Designing a minibinder against a Nicotiana protein

The starting design was an 80-residue minibinder that lay with two helices against a mostly helical surface. Its target was a reverse transcriptase zinc-binding domain-containing protein from Nicotiana, or possibly one domain of it.

Target sequence: MLGYLSGYSIFLAAHRRLLTRLRRWGYLEDTTCSLCNTEEETIDHLFFKCSFSTQVWAAVLDWQGINRQVMVWDHELEWAERHCKGRSSKAEIYRMTLADNIYYIWQERNARIFQAKQRNVATITRLLMQEIHYRGKLKQRLKGRLLELNYYPIVRIDM

Starting binder: MTTEDVQEFLLDAYDELFPDLGNPNADLSEEEKQQDNRYHQALFKVLIDFVGSDLENMTQEEKQAFVDRGNAIIARVRGR

The binder's first helix presented Glu4, Glu8, Asp12 and Asp15 to target Arg17 and Arg21, while its Leu11 and Tyr14 rested against target Trp25. From the second helix, Phe44 and Ile48 met a hydrophobic patch that included target Leu22, Ile102, Tyr103 and Trp106. The following loop reached target Ile10, Arg87 and Arg95.

All structures and outcomes here came from computation, with no assay behind them. Each candidate was built on the best design so far, the template, and compared with it.

1. The K45Y variant looked like a much worse binder than the template in the prediction. Lys45, on the binder's second helix, had formed salt bridges with target Asp100 and Glu131 and leaned on Tyr103. Tyrosine offered only a hydrogen bond to Glu131, and the binder shifted. A neutral ring was probably a poor partner for this acidic spot.

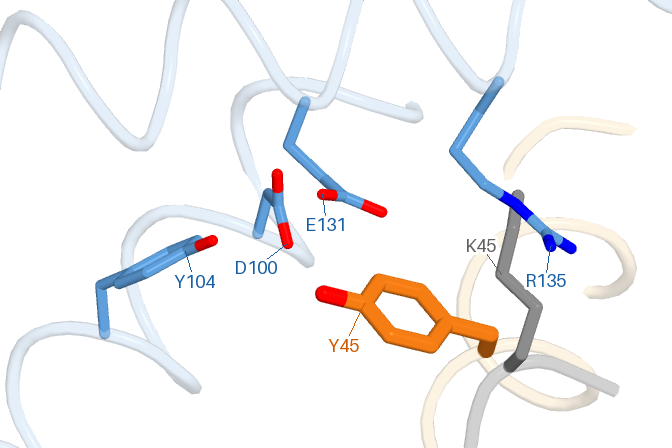
K45Y near target Asp100, Glu131 and Arg135, with the old binder overlaid on the new pose; the old side chain is gray, the new one orange and target residues blue. Each close-up shows one of several predicted models, with close polar atoms joined by dashes; the text counts only contacts that most of the models share.

2. The D49Y variant showed far poorer predicted binding. Binder Asp49, a helical turn further on, had paired with target Arg135, although it also sat near the like charges of Asp100 and Glu131. With tyrosine, no reliable placement emerged. Lost charge or added bulk could have been responsible.

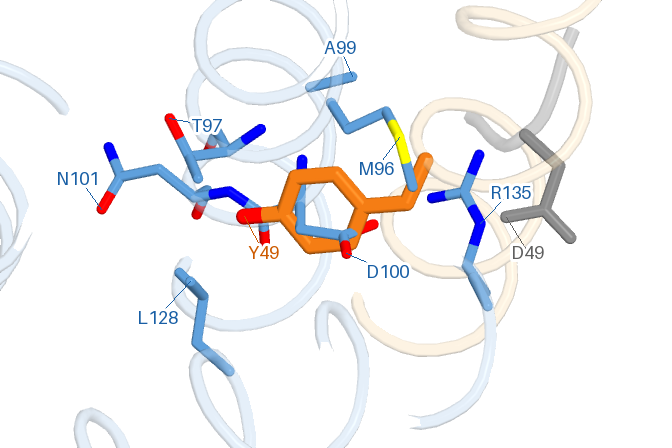
D49Y overlaid on the earlier pose, near target Met96, Asp100 and Arg135.

3. N37T+I48F+N57T greatly weakened modelled binding. On the binder's second helix, Thr37 still touched target Gln115 but lacked asparagine's hydrogen bond, while Phe48 kept the contacts with target Ala99, Ile102 and Tyr103 and added Leu18. In the loop, binder Thr57 only grazed target Arg87. No single substitution could be blamed.

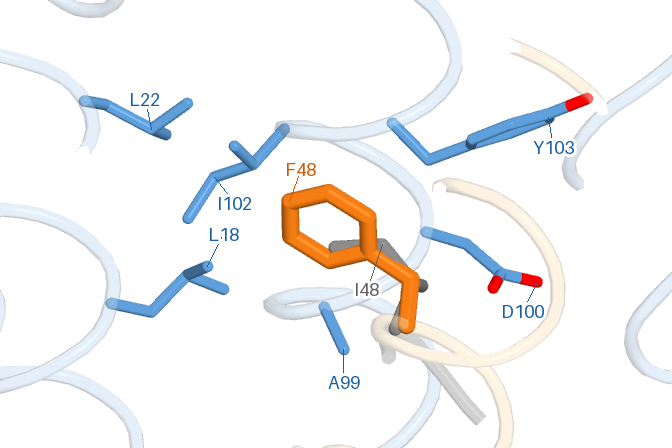
I48F among target Leu18, Ala99, Ile102 and Tyr103.

4. Once G22E was in the sequence, predicted affinity was much lower. Gly22, in the loop between the binder's first two helices, had merely brushed target Trp25, Tyr27 and Leu28. The variant took a different pose, with a backbone hydrogen bond from this position to target Arg24. The loop may have needed glycine's small size or conformational freedom.

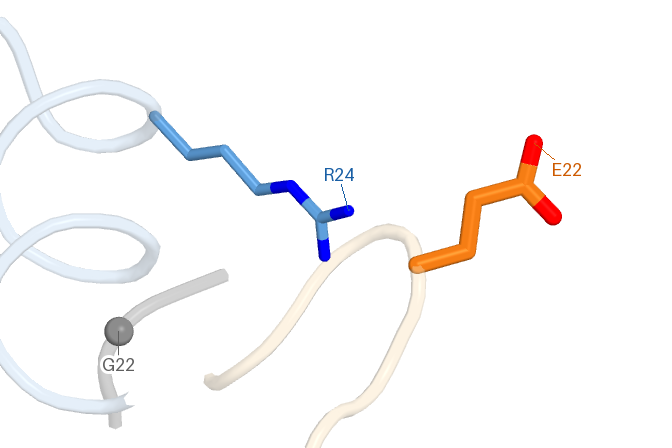
G22E by target Arg24, with the old binder overlaid on the new pose.

5. The E56V variant looked, in the model, like a far weaker binder than the template. Glu56, in a binder loop, had rested against target Ile10, whereas valine found no lasting partner. The binder moved, and its Glu4 lost target Arg17. Though more hydrophobic, valine perhaps lacked glutamate's reach or disturbed the loop.

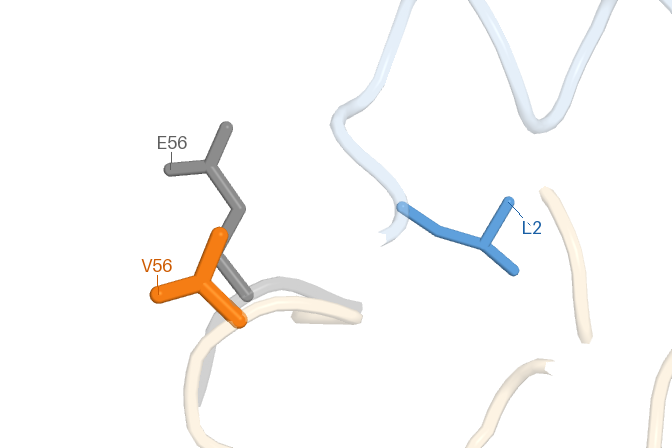
E56V near target Leu2, with the old binder overlaid on the new pose.

6. The F44A variant showed much poorer computed binding. From the binder's second helix, Phe44 had nestled among target Leu22, Trp25, Tyr103 and Trp106. Alanine scarcely reached Leu22, and the pose slipped. Removing the ring presumably left a hollow in the hydrophobic middle of the interface.

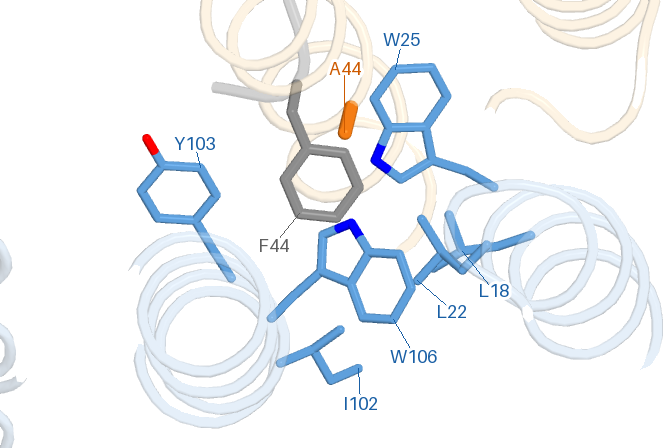
F44A among target Leu22, Trp25, Tyr103 and Trp106.

7. E4Q sharply weakened predicted binding. Glu4, early in the binder's first helix, had lain against target Arg17 in a salt bridge. Glutamine made no persistent contact, and the bridge from binder Glu8 to target Arg21 also disappeared. Since the two side chains are similar in size, charge was the likely difference.

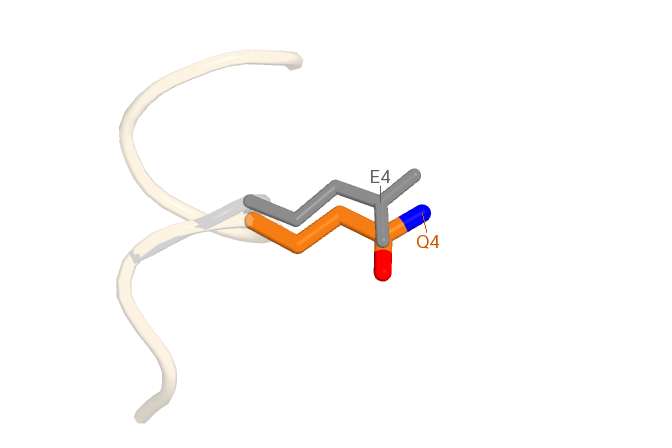
E4Q, with the old binder overlaid on the new pose and no target residue close enough to draw.

8. With N37T+K45P+E56R in the sequence, expected affinity was far lower. The original residues had engaged target Gln115, the Asp100 and Glu131 pair, and Ile10, respectively, but the variant could not be placed with confidence. Proline within the binder's second helix was a natural suspect, since it cannot donate a backbone hydrogen bond, but its effect was not isolated.

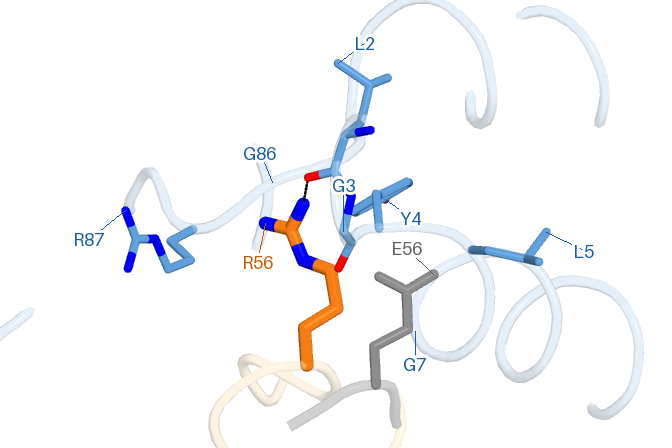
E56R near target Leu2, Tyr4 and Arg87.

9. The Q7E variant looked like a better binder than the template in the prediction. Gln7, on the binder's first helix, had hydrogen-bonded to target Arg17 and the backbone of Ala14. Glutamate gave up the backbone bond, still lay against both residues, and formed a salt bridge with Arg17. Charge pairing plausibly explained the gain, mirroring E4Q. Elsewhere, binder Lys33 reached target Phe114 and binder Lys45 lost its bridge to target Asp100. This candidate became the template.

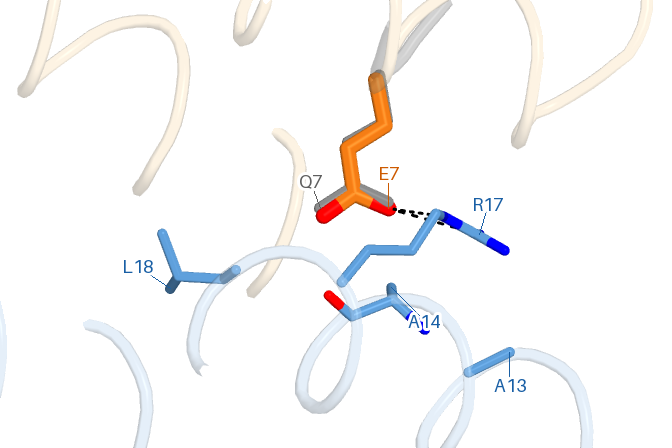
Q7E beside target Ala14, Arg17 and Leu18.

10. The Q41Y variant showed poorer modelled binding. Gln41, on the binder's second helix, had touched target Gln107, and tyrosine did the same. The ring found no new partner, while binder Lys33 lost target Phe114 and binder Asp15 no longer lay against target Trp25. The extra bulk may have unsettled the fit.

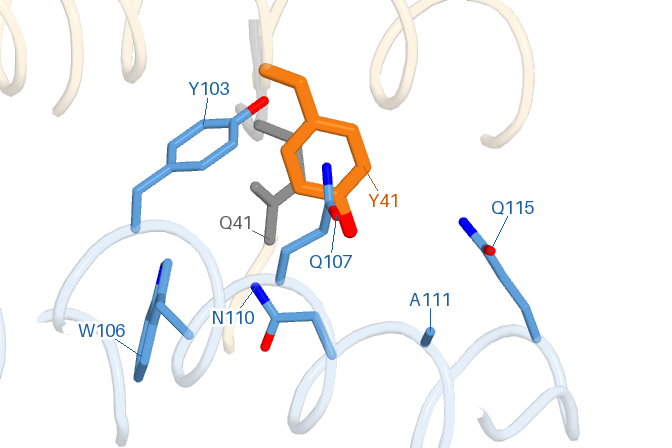
Q41Y near target Tyr103, Gln107 and Asn110.

11. L11V+Q35H+N57D weakened predicted binding. On the binder's first helix, Val11 still touched target Arg21 and Trp25, but lost leucine's contact with Arg17 and the backbone hydrogen bond to Arg21. Binder position 35 had no stable partner before or after, and binder Asp57 hardly met target Arg87, to which asparagine had hydrogen-bonded. The shorter valine was a possible cause, though it was not tested alone.

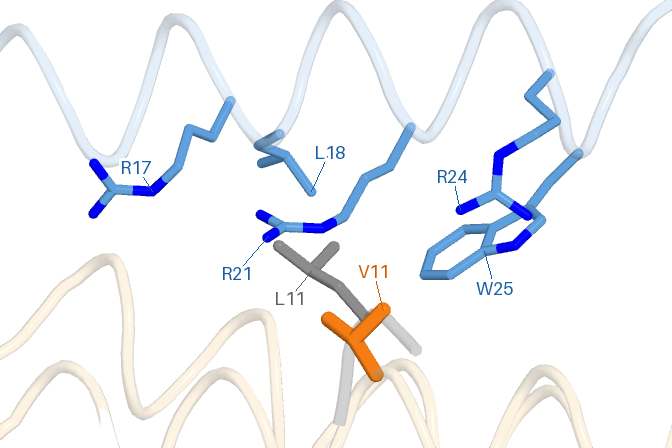
L11V facing target Arg17, Arg21 and Trp25.

12. Once D36T was in the sequence, computed affinity was lower. Neither side chain at this position on the binder's second helix held any target residue, so direct contacts did not explain the result. Nearby, binder Gln34 lost its hydrogen bond to the backbone of target Phe114, hinting at an indirect effect.

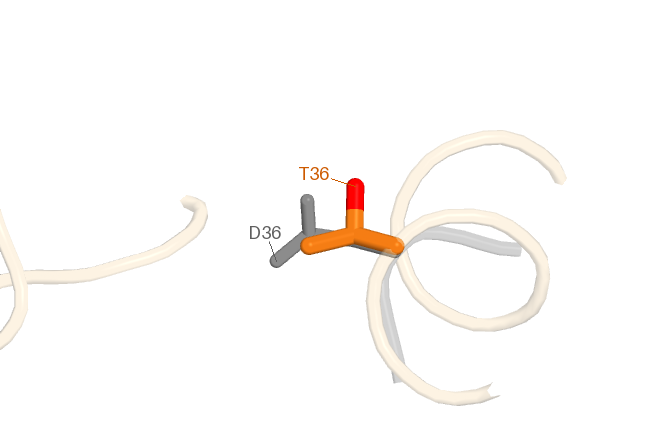
D36T, with no target residue close enough to draw.

13. The H40F variant was predicted to be a worse binder than the template. His40, on the binder's second helix, had hydrogen-bonded to target Trp106 and Asn110. Phenylalanine lay against target Trp25 and Trp106 but could make neither bond. Despite its aromatic neighbours, this site seemed to prefer a ring with polar atoms.

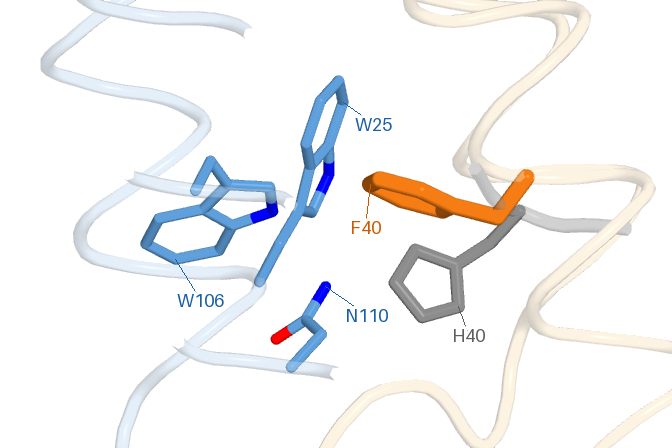
H40F among target Trp25, Trp106 and Asn110.

14. The E8T+L11V+Q41N variant showed far poorer predicted binding. Binder Thr8 lost glutamate's contact with target Arg17 and its salt bridge to Arg21. Binder Val11 only skimmed target Arg17, and binder Asn41 only skimmed target Tyr103 and Gln107. The pose shifted. Each substitution shortened a contacting side chain, and their effects could not be separated.

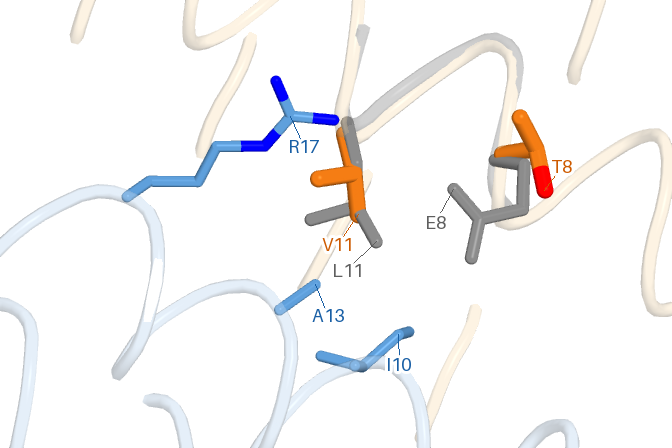
L11V and E8T near target Ile10, Ala13 and Arg17, with the old binder overlaid on the new pose.

15. D54Q weakened binding in the model. Asp54, in the loop after the binder's second helix, had formed a salt bridge with target Arg95 while sitting near the like charge of Glu92. Glutamine touched Glu92 and hydrogen-bonded to Arg95. The salt bridge was apparently worth more than relief from that repulsion.

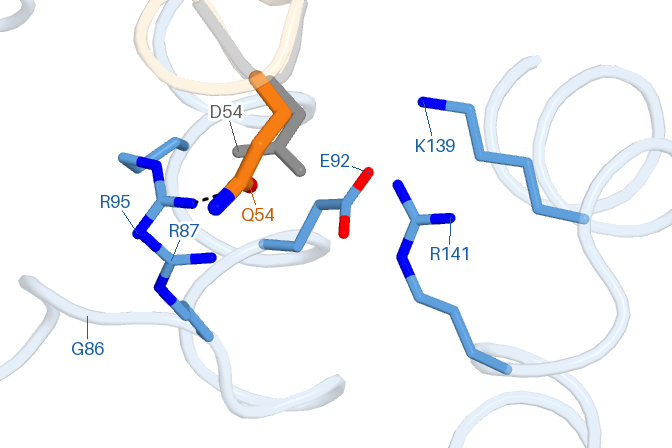
D54Q near target Arg87, Glu92 and Arg95.

16. With D54T in the sequence, predicted affinity was lower. Threonine let go of target Arg95 and lay against target Ile10, which binder Leu55 stopped touching. Two different neutral residues had now fallen short of aspartate, supporting the inference that this position needed its charge.

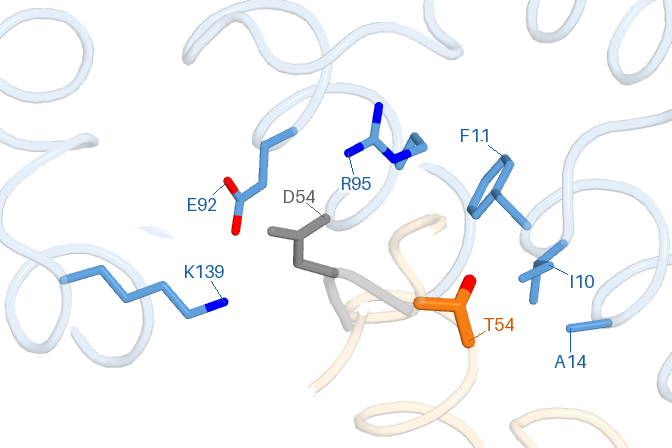
D54T near target Ile10, Glu92 and Arg95.

17. The L21I+E32A+N57D variant looked like a stronger binder than the template in the prediction. Binder Ile21, in a loop, lay against target Trp25 as leucine had, and binder position 32 remained without a steady partner. Binder Asp57 replaced a hydrogen bond to target Arg87 with a salt bridge. Elsewhere, binder Tyr14 gained a hydrogen bond to target Trp106, and binder Pro24 reached target Phe114. The new bridge was a tempting explanation, but N57D had also been in candidate 11, which fared worse, so the credit belonged to the set. This candidate became the template.

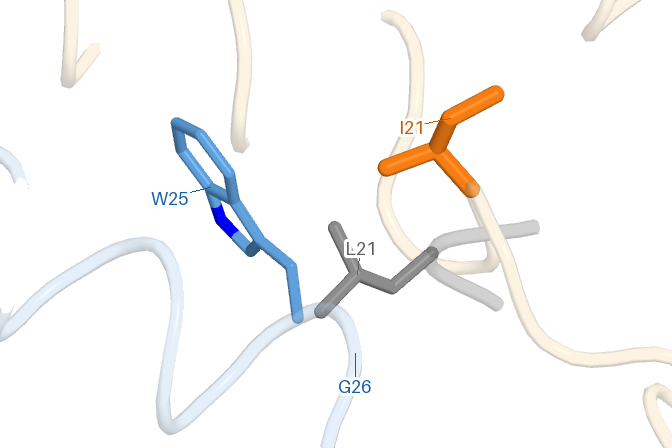
L21I beside target Trp25 and Gly26.

18. The E8D variant showed essentially unchanged predicted binding. Glu8, on the binder's first helix, had touched target Arg17 and paired with Arg21; the shorter aspartate paired with Arg17 instead. With two arginines close by, either acid could apparently find a partner. The template kept Glu8.

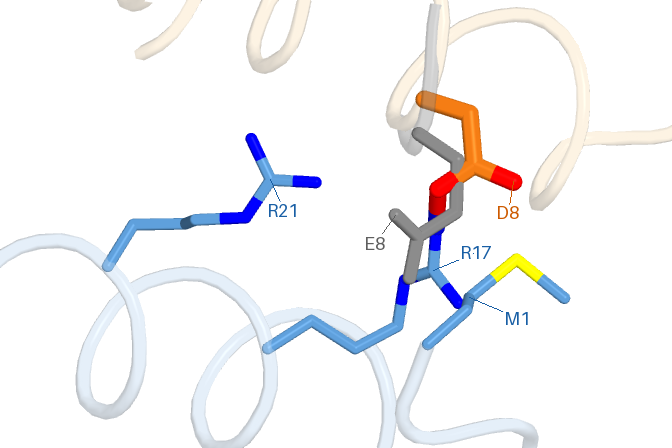
E8D near target Arg17 and Arg21.

19. Q34E greatly weakened computed binding. Gln34, on the binder's second helix, had hydrogen-bonded to the backbone of target Phe114. Glutamate made only glancing contact with Phe114 and Gln115, and the binder shifted, loosening its first helix from target Arg17. Glutamine's amide can donate a hydrogen bond to a backbone carbonyl and a carboxylate cannot, which may explain the loss.

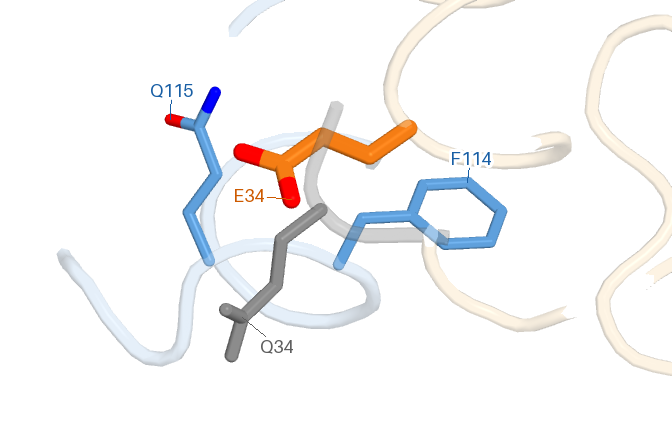
Q34E beside target Phe114 and Gln115.

The best design overall was candidate 17, carrying Q7E+L21I+E32A+N57D. It was predicted to bind far better than the starting design, with a confidently modelled interface.

Final binder: MTTEDVEEFLLDAYDELFPDIGNPNADLSEEAKQQDNRYHQALFKVLIDFVGSDLEDMTQEEKQAFVDRGNAIIARVRGR

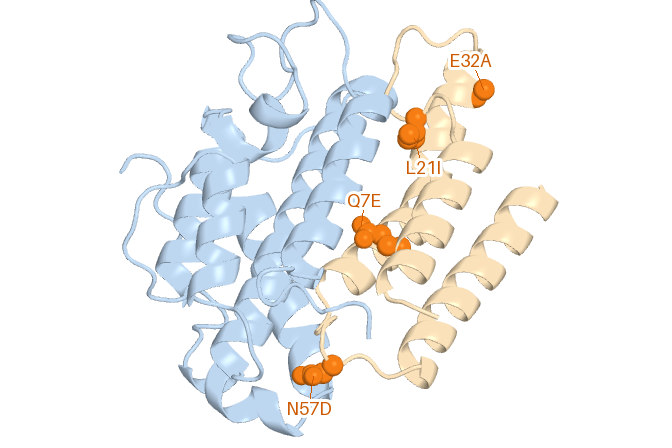
The whole final complex, with the target pale blue, the binder pale orange and side chains that differ from the start as orange spheres.

So what did this target want? The predictions favored acidic binder residues facing its arginines: Glu4 and Glu7 at target Arg17, either acid at binder position 8, Asp49 at target Arg135 and Asp54 at target Arg95. Binder Asp57 also met target Arg87, though its own contribution was unresolved. Opposite target Asp100 and Glu131, the favored partner was the positive Lys45.

In the middle, the predictions favored a large hydrophobic side chain at binder position 44. Binder Leu11 and Ile48 also packed closely, but were changed only in combinations. Around that core, the preferred binder residues were His40 and Gln34, both able to donate hydrogen bonds, along with Gln41, Asp36, and the loop residues Gly22 and Glu56. The changes to avoid, by these predictions, were neutralizing a paired charge, shrinking Phe44, swapping polar contacts for bulky rings, and placing an acid where the target offered backbone instead of an arginine.